Designing a binder for a DUF596 domain-containing protein

How can a small helical protein grip a surface that mixes oily aromatic rings with charged and polar groups? The rings need covering, while any polar group that loses its water needs a new partner. That is the problem posed by this DUF596 domain-containing protein from Enterobacterales. Every structure and binding outcome below is computed, not measured.

Target sequence: MLTNEEYKEITGAAELQALDSLWAYSIPDNRSPENFSFSERKEVFFYLLEKLLQEGRIRLAKNGVFLEGKLKEQVEMLRSRFPKNEIEMNDGAWFFYDRCPGGAVWFLPGRPPEWT

Starting binder, 75 residues: RRLRLSAEEVKKRKEKLLAVLEEALKEARGDGEPIDVEALLASEDPPVKDPNLREKLRKFKKQVERFEEELRELQ

Modelled complex:
């Protein structure tokens, strides 16, 4: 589980960017990539994603249309389709495939939504 | 602010994204002919009529431009 400080650092770095950036930063600084499994990274990613959604900082959308349903249902849709390993993740490119169910739209105070 | 990808990582992500776009365009065209993806991304009015492909092109262009901006900031 990430500390609140780690949450702020990672989401600050990924702000206004597509979800592949959030994925790229889903390794805590105190862990080497060799000691952090794909599955552990996936859980960090989803922890961050759920918190961003709960706080209203992002919404998920596909083809210009916000995803419907409750937050939990949207997260589960993404989780069920998520790559099983790094080969399928393709260094984050998976988030740009048609089969990815949604991408990030960022909501910052005083700015229009940022569609990634 | 302190968490930044290396220039090598940004270049790799950009290259992978361009490859994904190229394959999608080849599949939509249906002939497998080479496509100058970077020329299409540089165009303000690319010769692509399919609305879904135009939206995909716009989305990829925005992300590629962000990667290029990141690379400039790292150098």
């Amino acid at each position: 589980m990430l500390t609140n400080e780690e949450y702020k650092e990672i989401t600050g770095a990924a702000e206004l960017q597509a979800l592949d950036s959030l994925w790229a930063y889903s390794i805590p600084d105190n862990r080497s990539p060799e000691n952090f499994s794909f599955s552990e990274r996936k859980e960090v990613f989803f922890y961050l994603l759920e918190k961003l959604l709960q706080e209203g900082r992002i919404r998920l959308a596909k083809n210009g249309v916000f995803l419907e349903g409750k937050l939990k249902e949207q997260v589960e849709m993404l989780r069920s389709r998520f790559p099983k390993n790094e080969i399928e993740m393709n260094d984050g490119a998976w988030f740009f495939y048609d089969r990815c169910p949604g991408g990030a739209v960022w909501f910052l105070p005083g700015r229009p939504p940022e569609w990634t | 602010r302190r968490l930044r990808l290396s220039a090598e990582e940004v270049k790799k992500r950009k290259e992978k994204l361009l490859a994904v776009l190229e394959e999608a365009l080849k599949e939509a065209r249906g002939d497998g002919e080479p496509i100058d993806v970077e020329a299409l991304l540089a165009s303000e009015d690319p010769p692509v009529k399919d609305p879904n492909l135009r939206e995909k092109l716009r989305k990829f262009k925005k992300q590629v431009e962000r990667f290029e901006e990141e690379l400039r900031e790292l150098q």

The binder meets the target through its N-terminal loop and helices 1 and 3. Each design is compared with the parent, the best design so far. Target residues are identified as such, and all others belong to the binder.

Do Arg4Gln and Leu5Tyr strengthen the binder's hold? No, predicted binding stays roughly where it was, and the parent stands. In the loop, position 4 only grazes target Tyr25 either way. Tyr5 keeps leucine's packing on target Ala24 but exchanges target Tyr25 for a hydrogen bond to target Arg41, apparently an even trade.

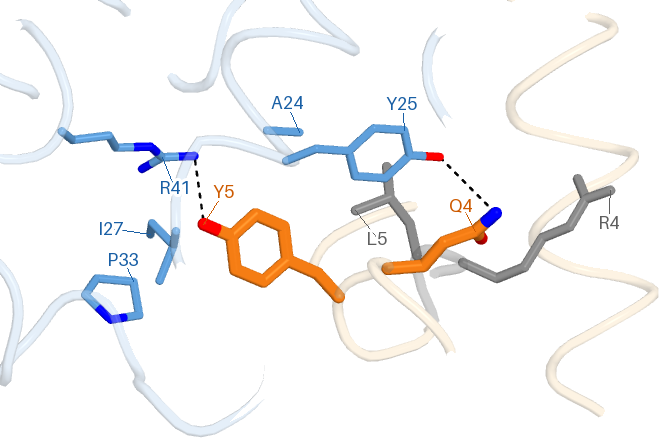
Arg4Gln and Leu5Tyr near target Ala24, Tyr25 and Arg41, with old side chains gray, new ones orange and target residues blue. These views use one predicted model apiece and draw its polar contacts as dashes; the discussion ignores those that don't recur across predictions.

Would Arg13Ile leave binding unaffected? No, binding is predicted to drop, so the substitution is discarded. Arg13, in helix 1, only brushes target Asp20, Ala24 and Asp91, yet the isoleucine design cannot be placed reliably. A positive charge between two acids may matter even without close contact.

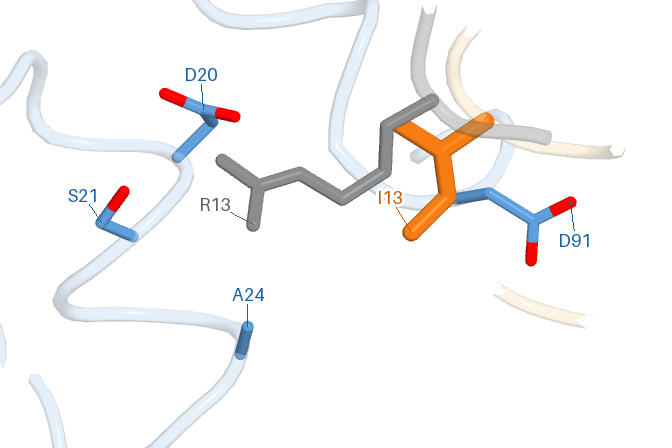
Arg13Ile with target Asp20, Ser21, Ala24 and Asp91.

What is the effect of Gln63Trp? It is predicted to be neutral, and the parent stays. In helix 3, tryptophan keeps glutamine's contact with target Phe96 and adds packing and a backbone hydrogen bond at target Thr116. Phe67 replaces Phe60 against target Phe96, so contacts are partly just redistributed.

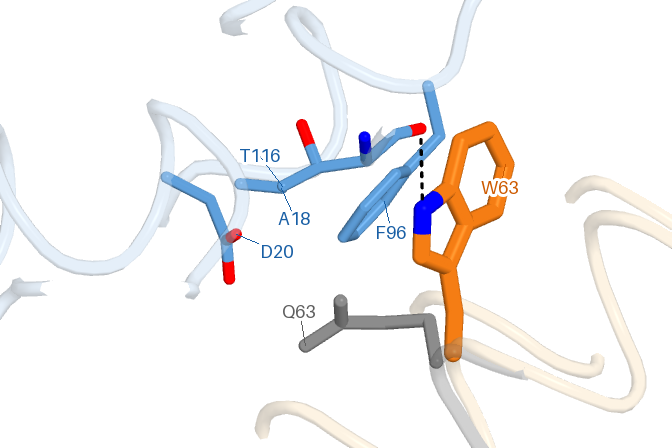
Gln63Trp with target Ala18, Asp20, Phe96 and Thr116.

Does the Leu5Met design bind more tightly than the parent? No, computed binding is essentially unchanged, and leucine stays. Both nonpolar side chains rest on target Ala24 and Tyr25.

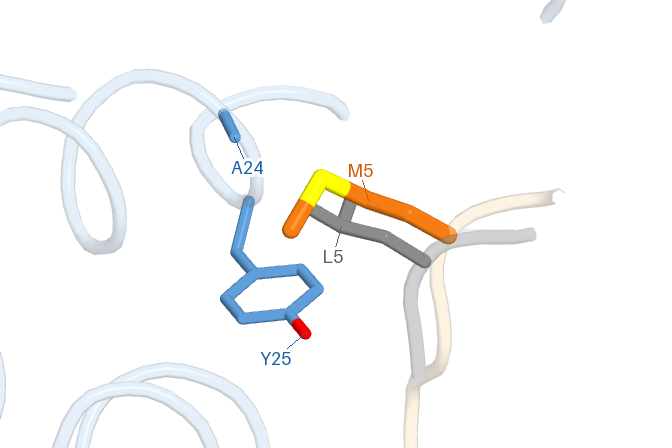
Leu5Met with target Ala24 and Tyr25.

Would Lys62Val make a stronger or weaker binder? Neither, in the prediction, and it is not kept. Valine loses this helix 3 position's salt bridge to target Glu114 and hydrogen bond to the backbone of target Trp115. Those bonds may gain little over contact with water.

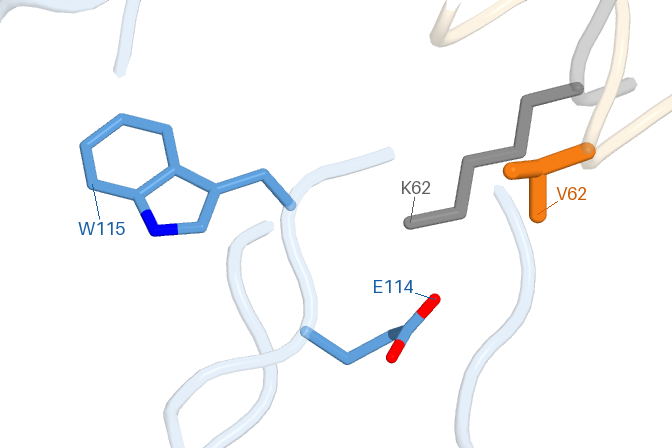
Lys62Val with target Glu114 and Trp115.

Does Leu3Lys strengthen the hold on the target? Yes, predicted binding improves, and this becomes the parent. Leucine lay against target Glu9, Ile10, Ala13 and Tyr25, bonding to the last through the backbone. Lysine still packs on target Ile10 and Tyr25, while forming a hydrogen bond to the backbone of target Ile27 and a salt bridge with target Asp29. A carbon chain with a charged tip seems to suit this oily patch bordered by an acid.

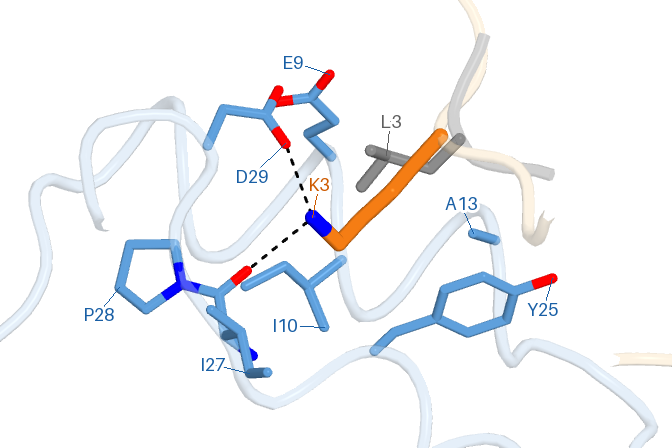
Leu3Lys with target Ile10, Tyr25, Ile27 and Asp29.

Would Lys12Arg with Arg66Tyr leave binding unaffected? No, it is expected to rise, and both carry forward. In helix 1, Arg12 preserves the salt bridge to target Asp91. In helix 3, Tyr66 still packs on target Gln17 but loses arginine's hydrogen bond to the backbone of target Leu16. Gln63 also gains a hydrogen bond to target Ser21. Neither substitution can be credited alone.

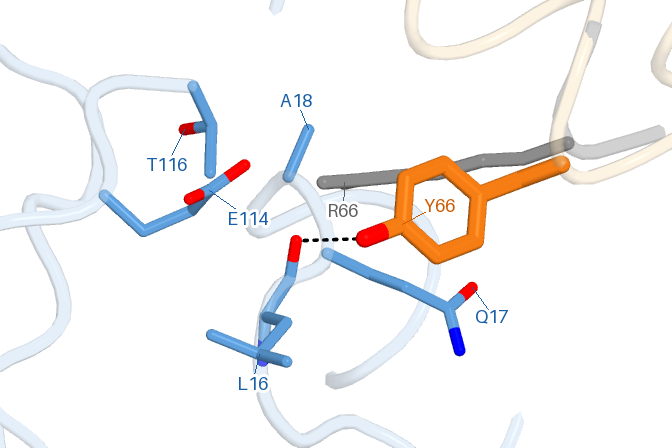
Arg66Tyr with target Leu16, Gln17 and Glu114.

How does Arg2Lys affect binding? The modelled effect is neutral, so Arg2 remains. This loop arginine has no lasting contact, and lysine only skims target Gly12, leaving little to gain or lose.

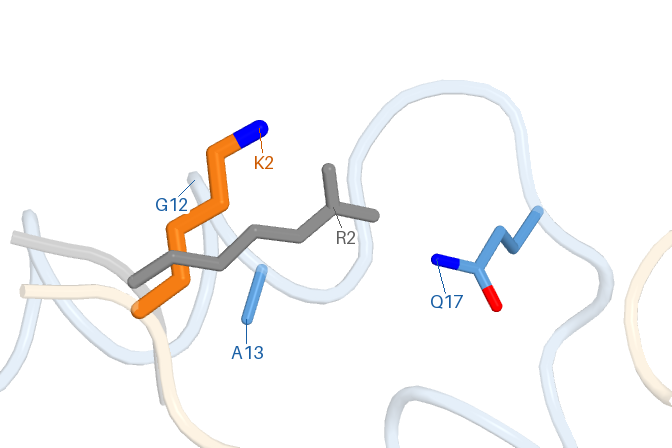
Arg2Lys with target Gly12, Ala13 and Gln17.

Does the design with Arg4Glu and Lys16Glu bind more tightly? No, predicted binding is far weaker, and both are dropped. Position 4 stays marginal. In helix 1, Glu16 keeps the hydrogen bond to target Asn90 but loses lysine's packing and salt bridge with target Asp91. Repulsion is a likely cause, though either charge reversal could contribute against this acidic surface.

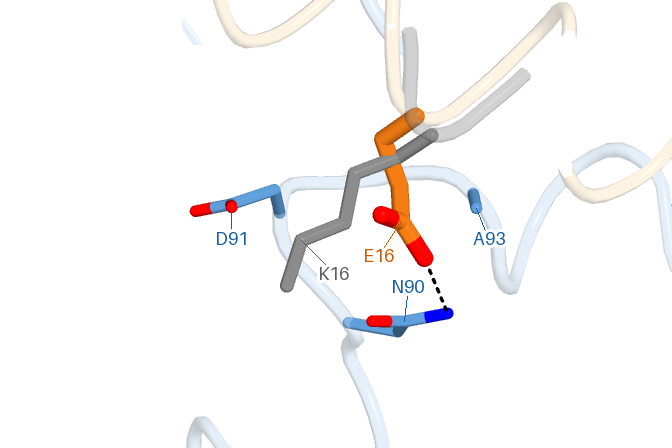
Lys16Glu with target Asn90, Asp91 and Ala93.

Would Gln63Asp with Phe67Tyr give a stronger or weaker binder? Much weaker, by prediction, so the parent stays. Gln63 was hydrogen-bonded to target Ser21 and the backbone of target Ala18 and packed on target Phe96, while Phe67 grazed target Asp20. The new design has no dependable pose. Aspartate near target Asp20 is a plausible problem, but tyrosine may share the blame.

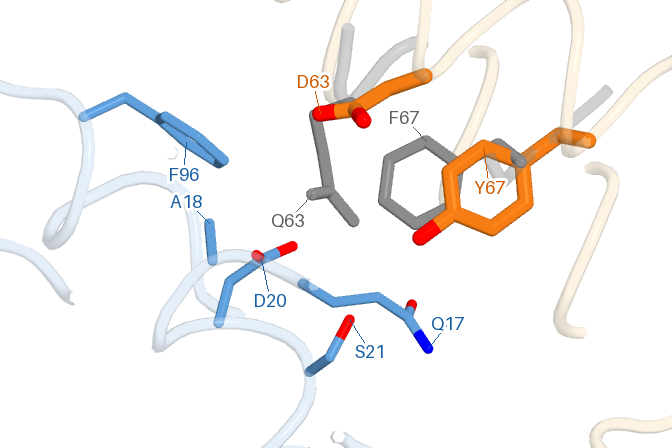
Gln63Asp and Phe67Tyr with target Ala18, Asp20, Ser21 and Phe96.

Do Lys3Val and Leu5Tyr strengthen the hold? No, computed binding falls sharply, and neither is kept. Short, uncharged valine loses all of lysine's contacts, including the bridge to target Asp29, and Tyr5 packs only on target Ala24. Because Tyr5 was tolerated in an earlier design, losing Lys3 is the likelier cause.

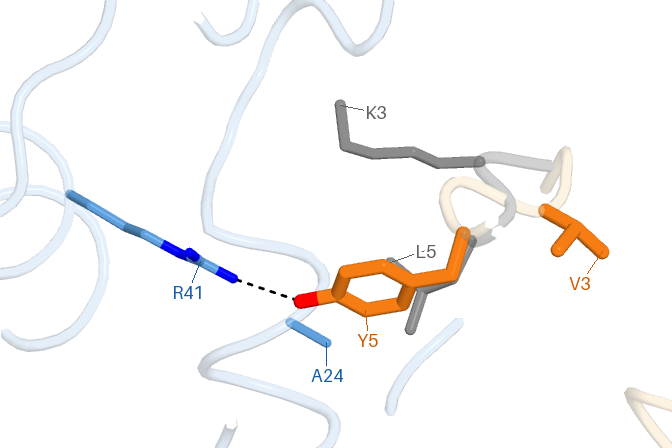
Lys3Val and Leu5Tyr near target Ala24 and Arg41, with the old binder laid onto the new pose.

Would Leu5Ile with Gln63Leu leave binding unaffected? No, a large drop is predicted, and the parent remains. No reliable pose emerges. Leucine's side chain cannot make the hydrogen bonds of Gln63, and isoleucine's branching may fit poorly on target Ala24 and Tyr25. Tryptophan was tolerated at 63 earlier, so glutamine itself is not always required, and the cause remains uncertain.

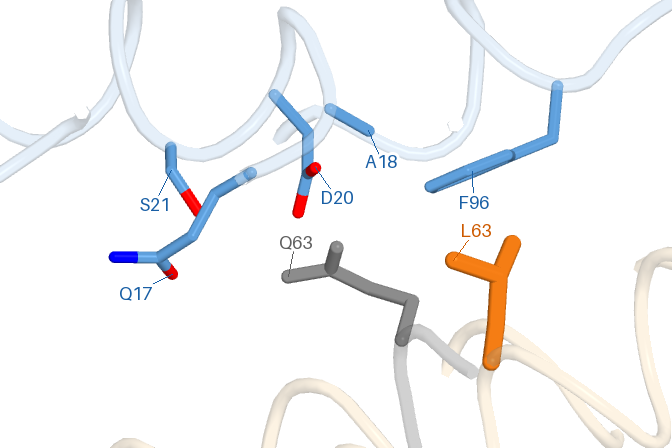
Gln63Leu with target Ala18, Asp20, Ser21 and Phe96.

What does Phe60Ile do to binding? It is predicted to be strongly favourable, giving a new parent. Both side chains pack on target Phe96 from helix 3, so the change shows elsewhere. Leu17 gains packing on target Ala93, Lys56 hydrogen-bonds to the backbone of target Phe96, and Arg13 shifts from target Asp20 to target Ala24. The smaller side chain may let the helices settle more snugly around the target's ring.

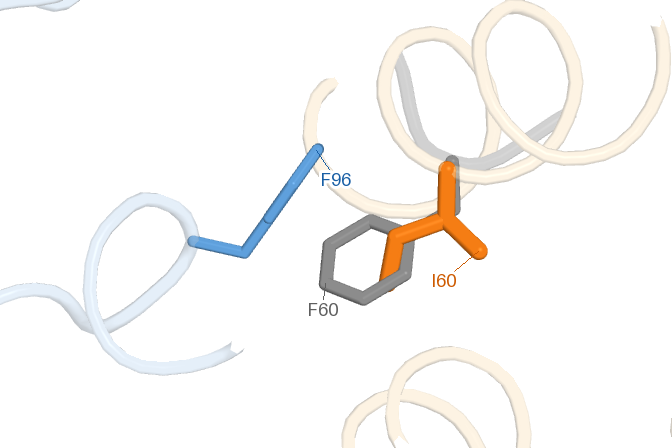
Phe60Ile with target Phe96.

Does the Lys16Thr design bind more tightly? No, expected binding is essentially unchanged, and lysine stays. Threonine only packs on target Asn90, giving up the hydrogen bond there and the bridge to target Asp91. Arg13 now pairs with that acid, which may compensate.

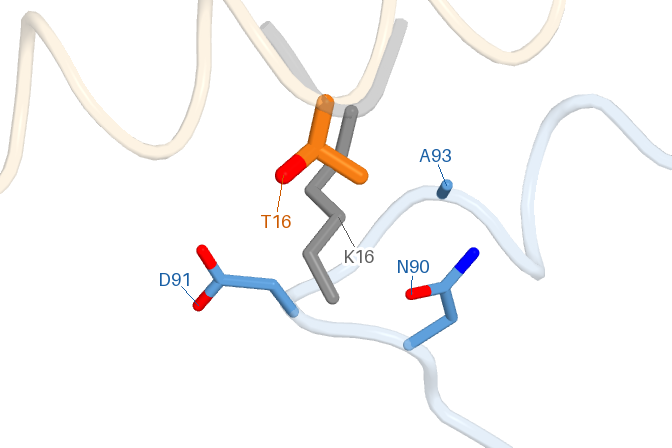
Lys16Thr with target Asn90, Asp91 and Ala93.

Would Lys59Asn with Glu70Tyr be stronger or weaker? Weaker, in the model, so neither is kept. In helix 3, Asn59 keeps contact with target Thr116 and bonds to its backbone, but loses lysine's packing on target Phe96. Position 70 just brushes target Tyr25 either way. The loop also shifts, with Arg4 replacing Lys3 against target Ile10 and Tyr25. Either loss of packing could matter.

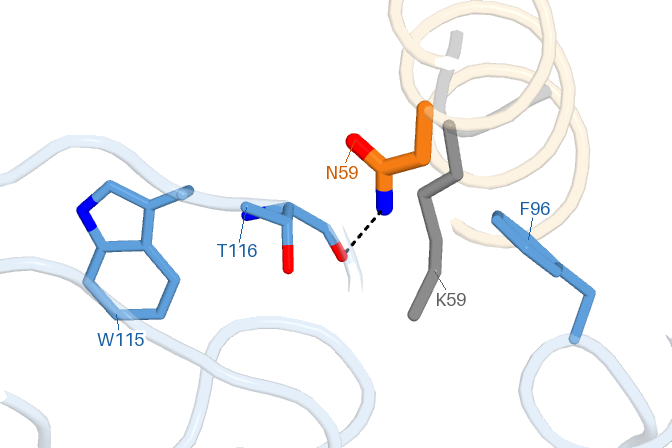
Lys59Asn with target Phe96, Trp115 and Thr116.

Do Glu9Thr and Tyr66Arg strengthen the hold? Yes, predicted binding improves, and both carry forward. Position 9, in helix 1, makes no steady contact before or after. Arg66 keeps the packing on target Gln17 but loses the contacts tyrosine had come to make with target Leu16, while Arg13 gains bonds to target Asp20 and Ser21. The substituted residues' own contacts do not explain the gain, although both changes make the binder more positive, which may suit the target.

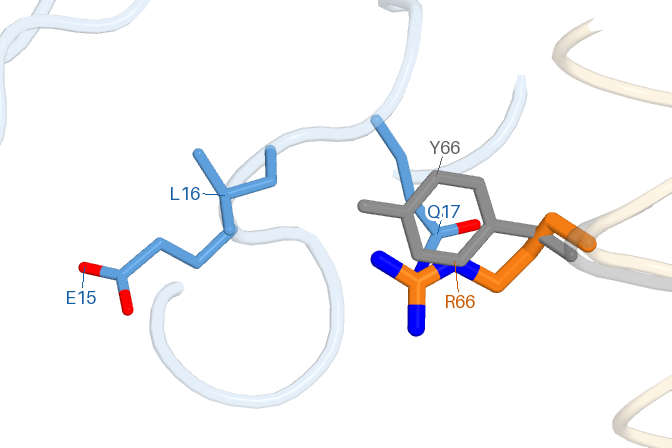
Tyr66Arg with target Glu15, Leu16 and Gln17.

Would Lys16Arg with Phe67Pro leave binding unaffected? No, it is expected to drop steeply, and both are discarded. Arg16 keeps the bonds to target Asn90 and Asp91 and adds packing, while Pro67 loses only a glancing contact with target Asp20. Proline lacks the backbone hydrogen a helix needs, so distortion of helix 3 is the likelier explanation.

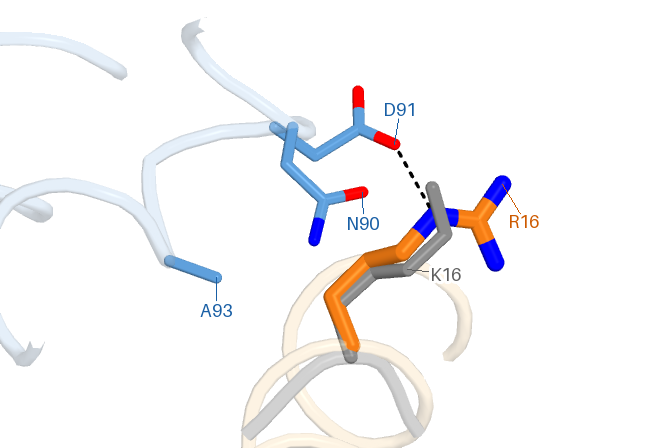
Lys16Arg with target Asn90, Asp91 and Ala93.

The best design carries Leu3Lys, Glu9Thr, Lys12Arg and Phe60Ile, with Arg66 restored. It has a confidently modelled interface and is predicted to bind far better than the start.

Final sequence: RRKRLSAETVKRRKEKLLAVLEEALKEARGDGEPIDVEALLASEDPPVKDPNLREKLRKIKKQVERFEEELRELQ

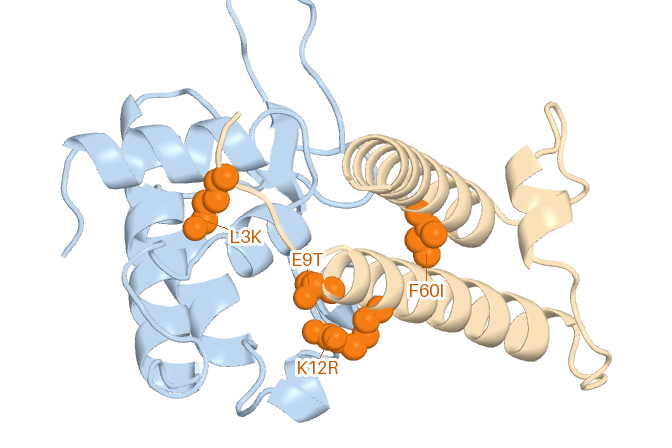
The final complex, target pale blue and binder pale orange, with side chains that differ from the start as orange spheres.

The predictions favour a binder that surrounds target Phe96 with Leu17, Ile60, Gln63 and the long chain of Lys59, while Val20 covers target Tyr97. At position 60, isoleucine is clearly preferred to phenylalanine. Around this core they favour long, positive side chains: Lys3 lying across target Ile10 and Tyr25 to reach target Asp29, Arg13 at target Asp20, and Arg12 with Lys16 at target Asp91. Lys56 also pairs with target Asp98, though it was never varied. Position 63 appears to suit a side chain that both packs and hydrogen-bonds.

Positions 2, 5, 16 and 62 tolerate some change without predicted gain. Avoid isoleucine at 13 and, on the less certain evidence of paired substitutions, new acids facing the target's acids, shorter side chains at 3 and 59, leucine at 63 and proline within helix 3.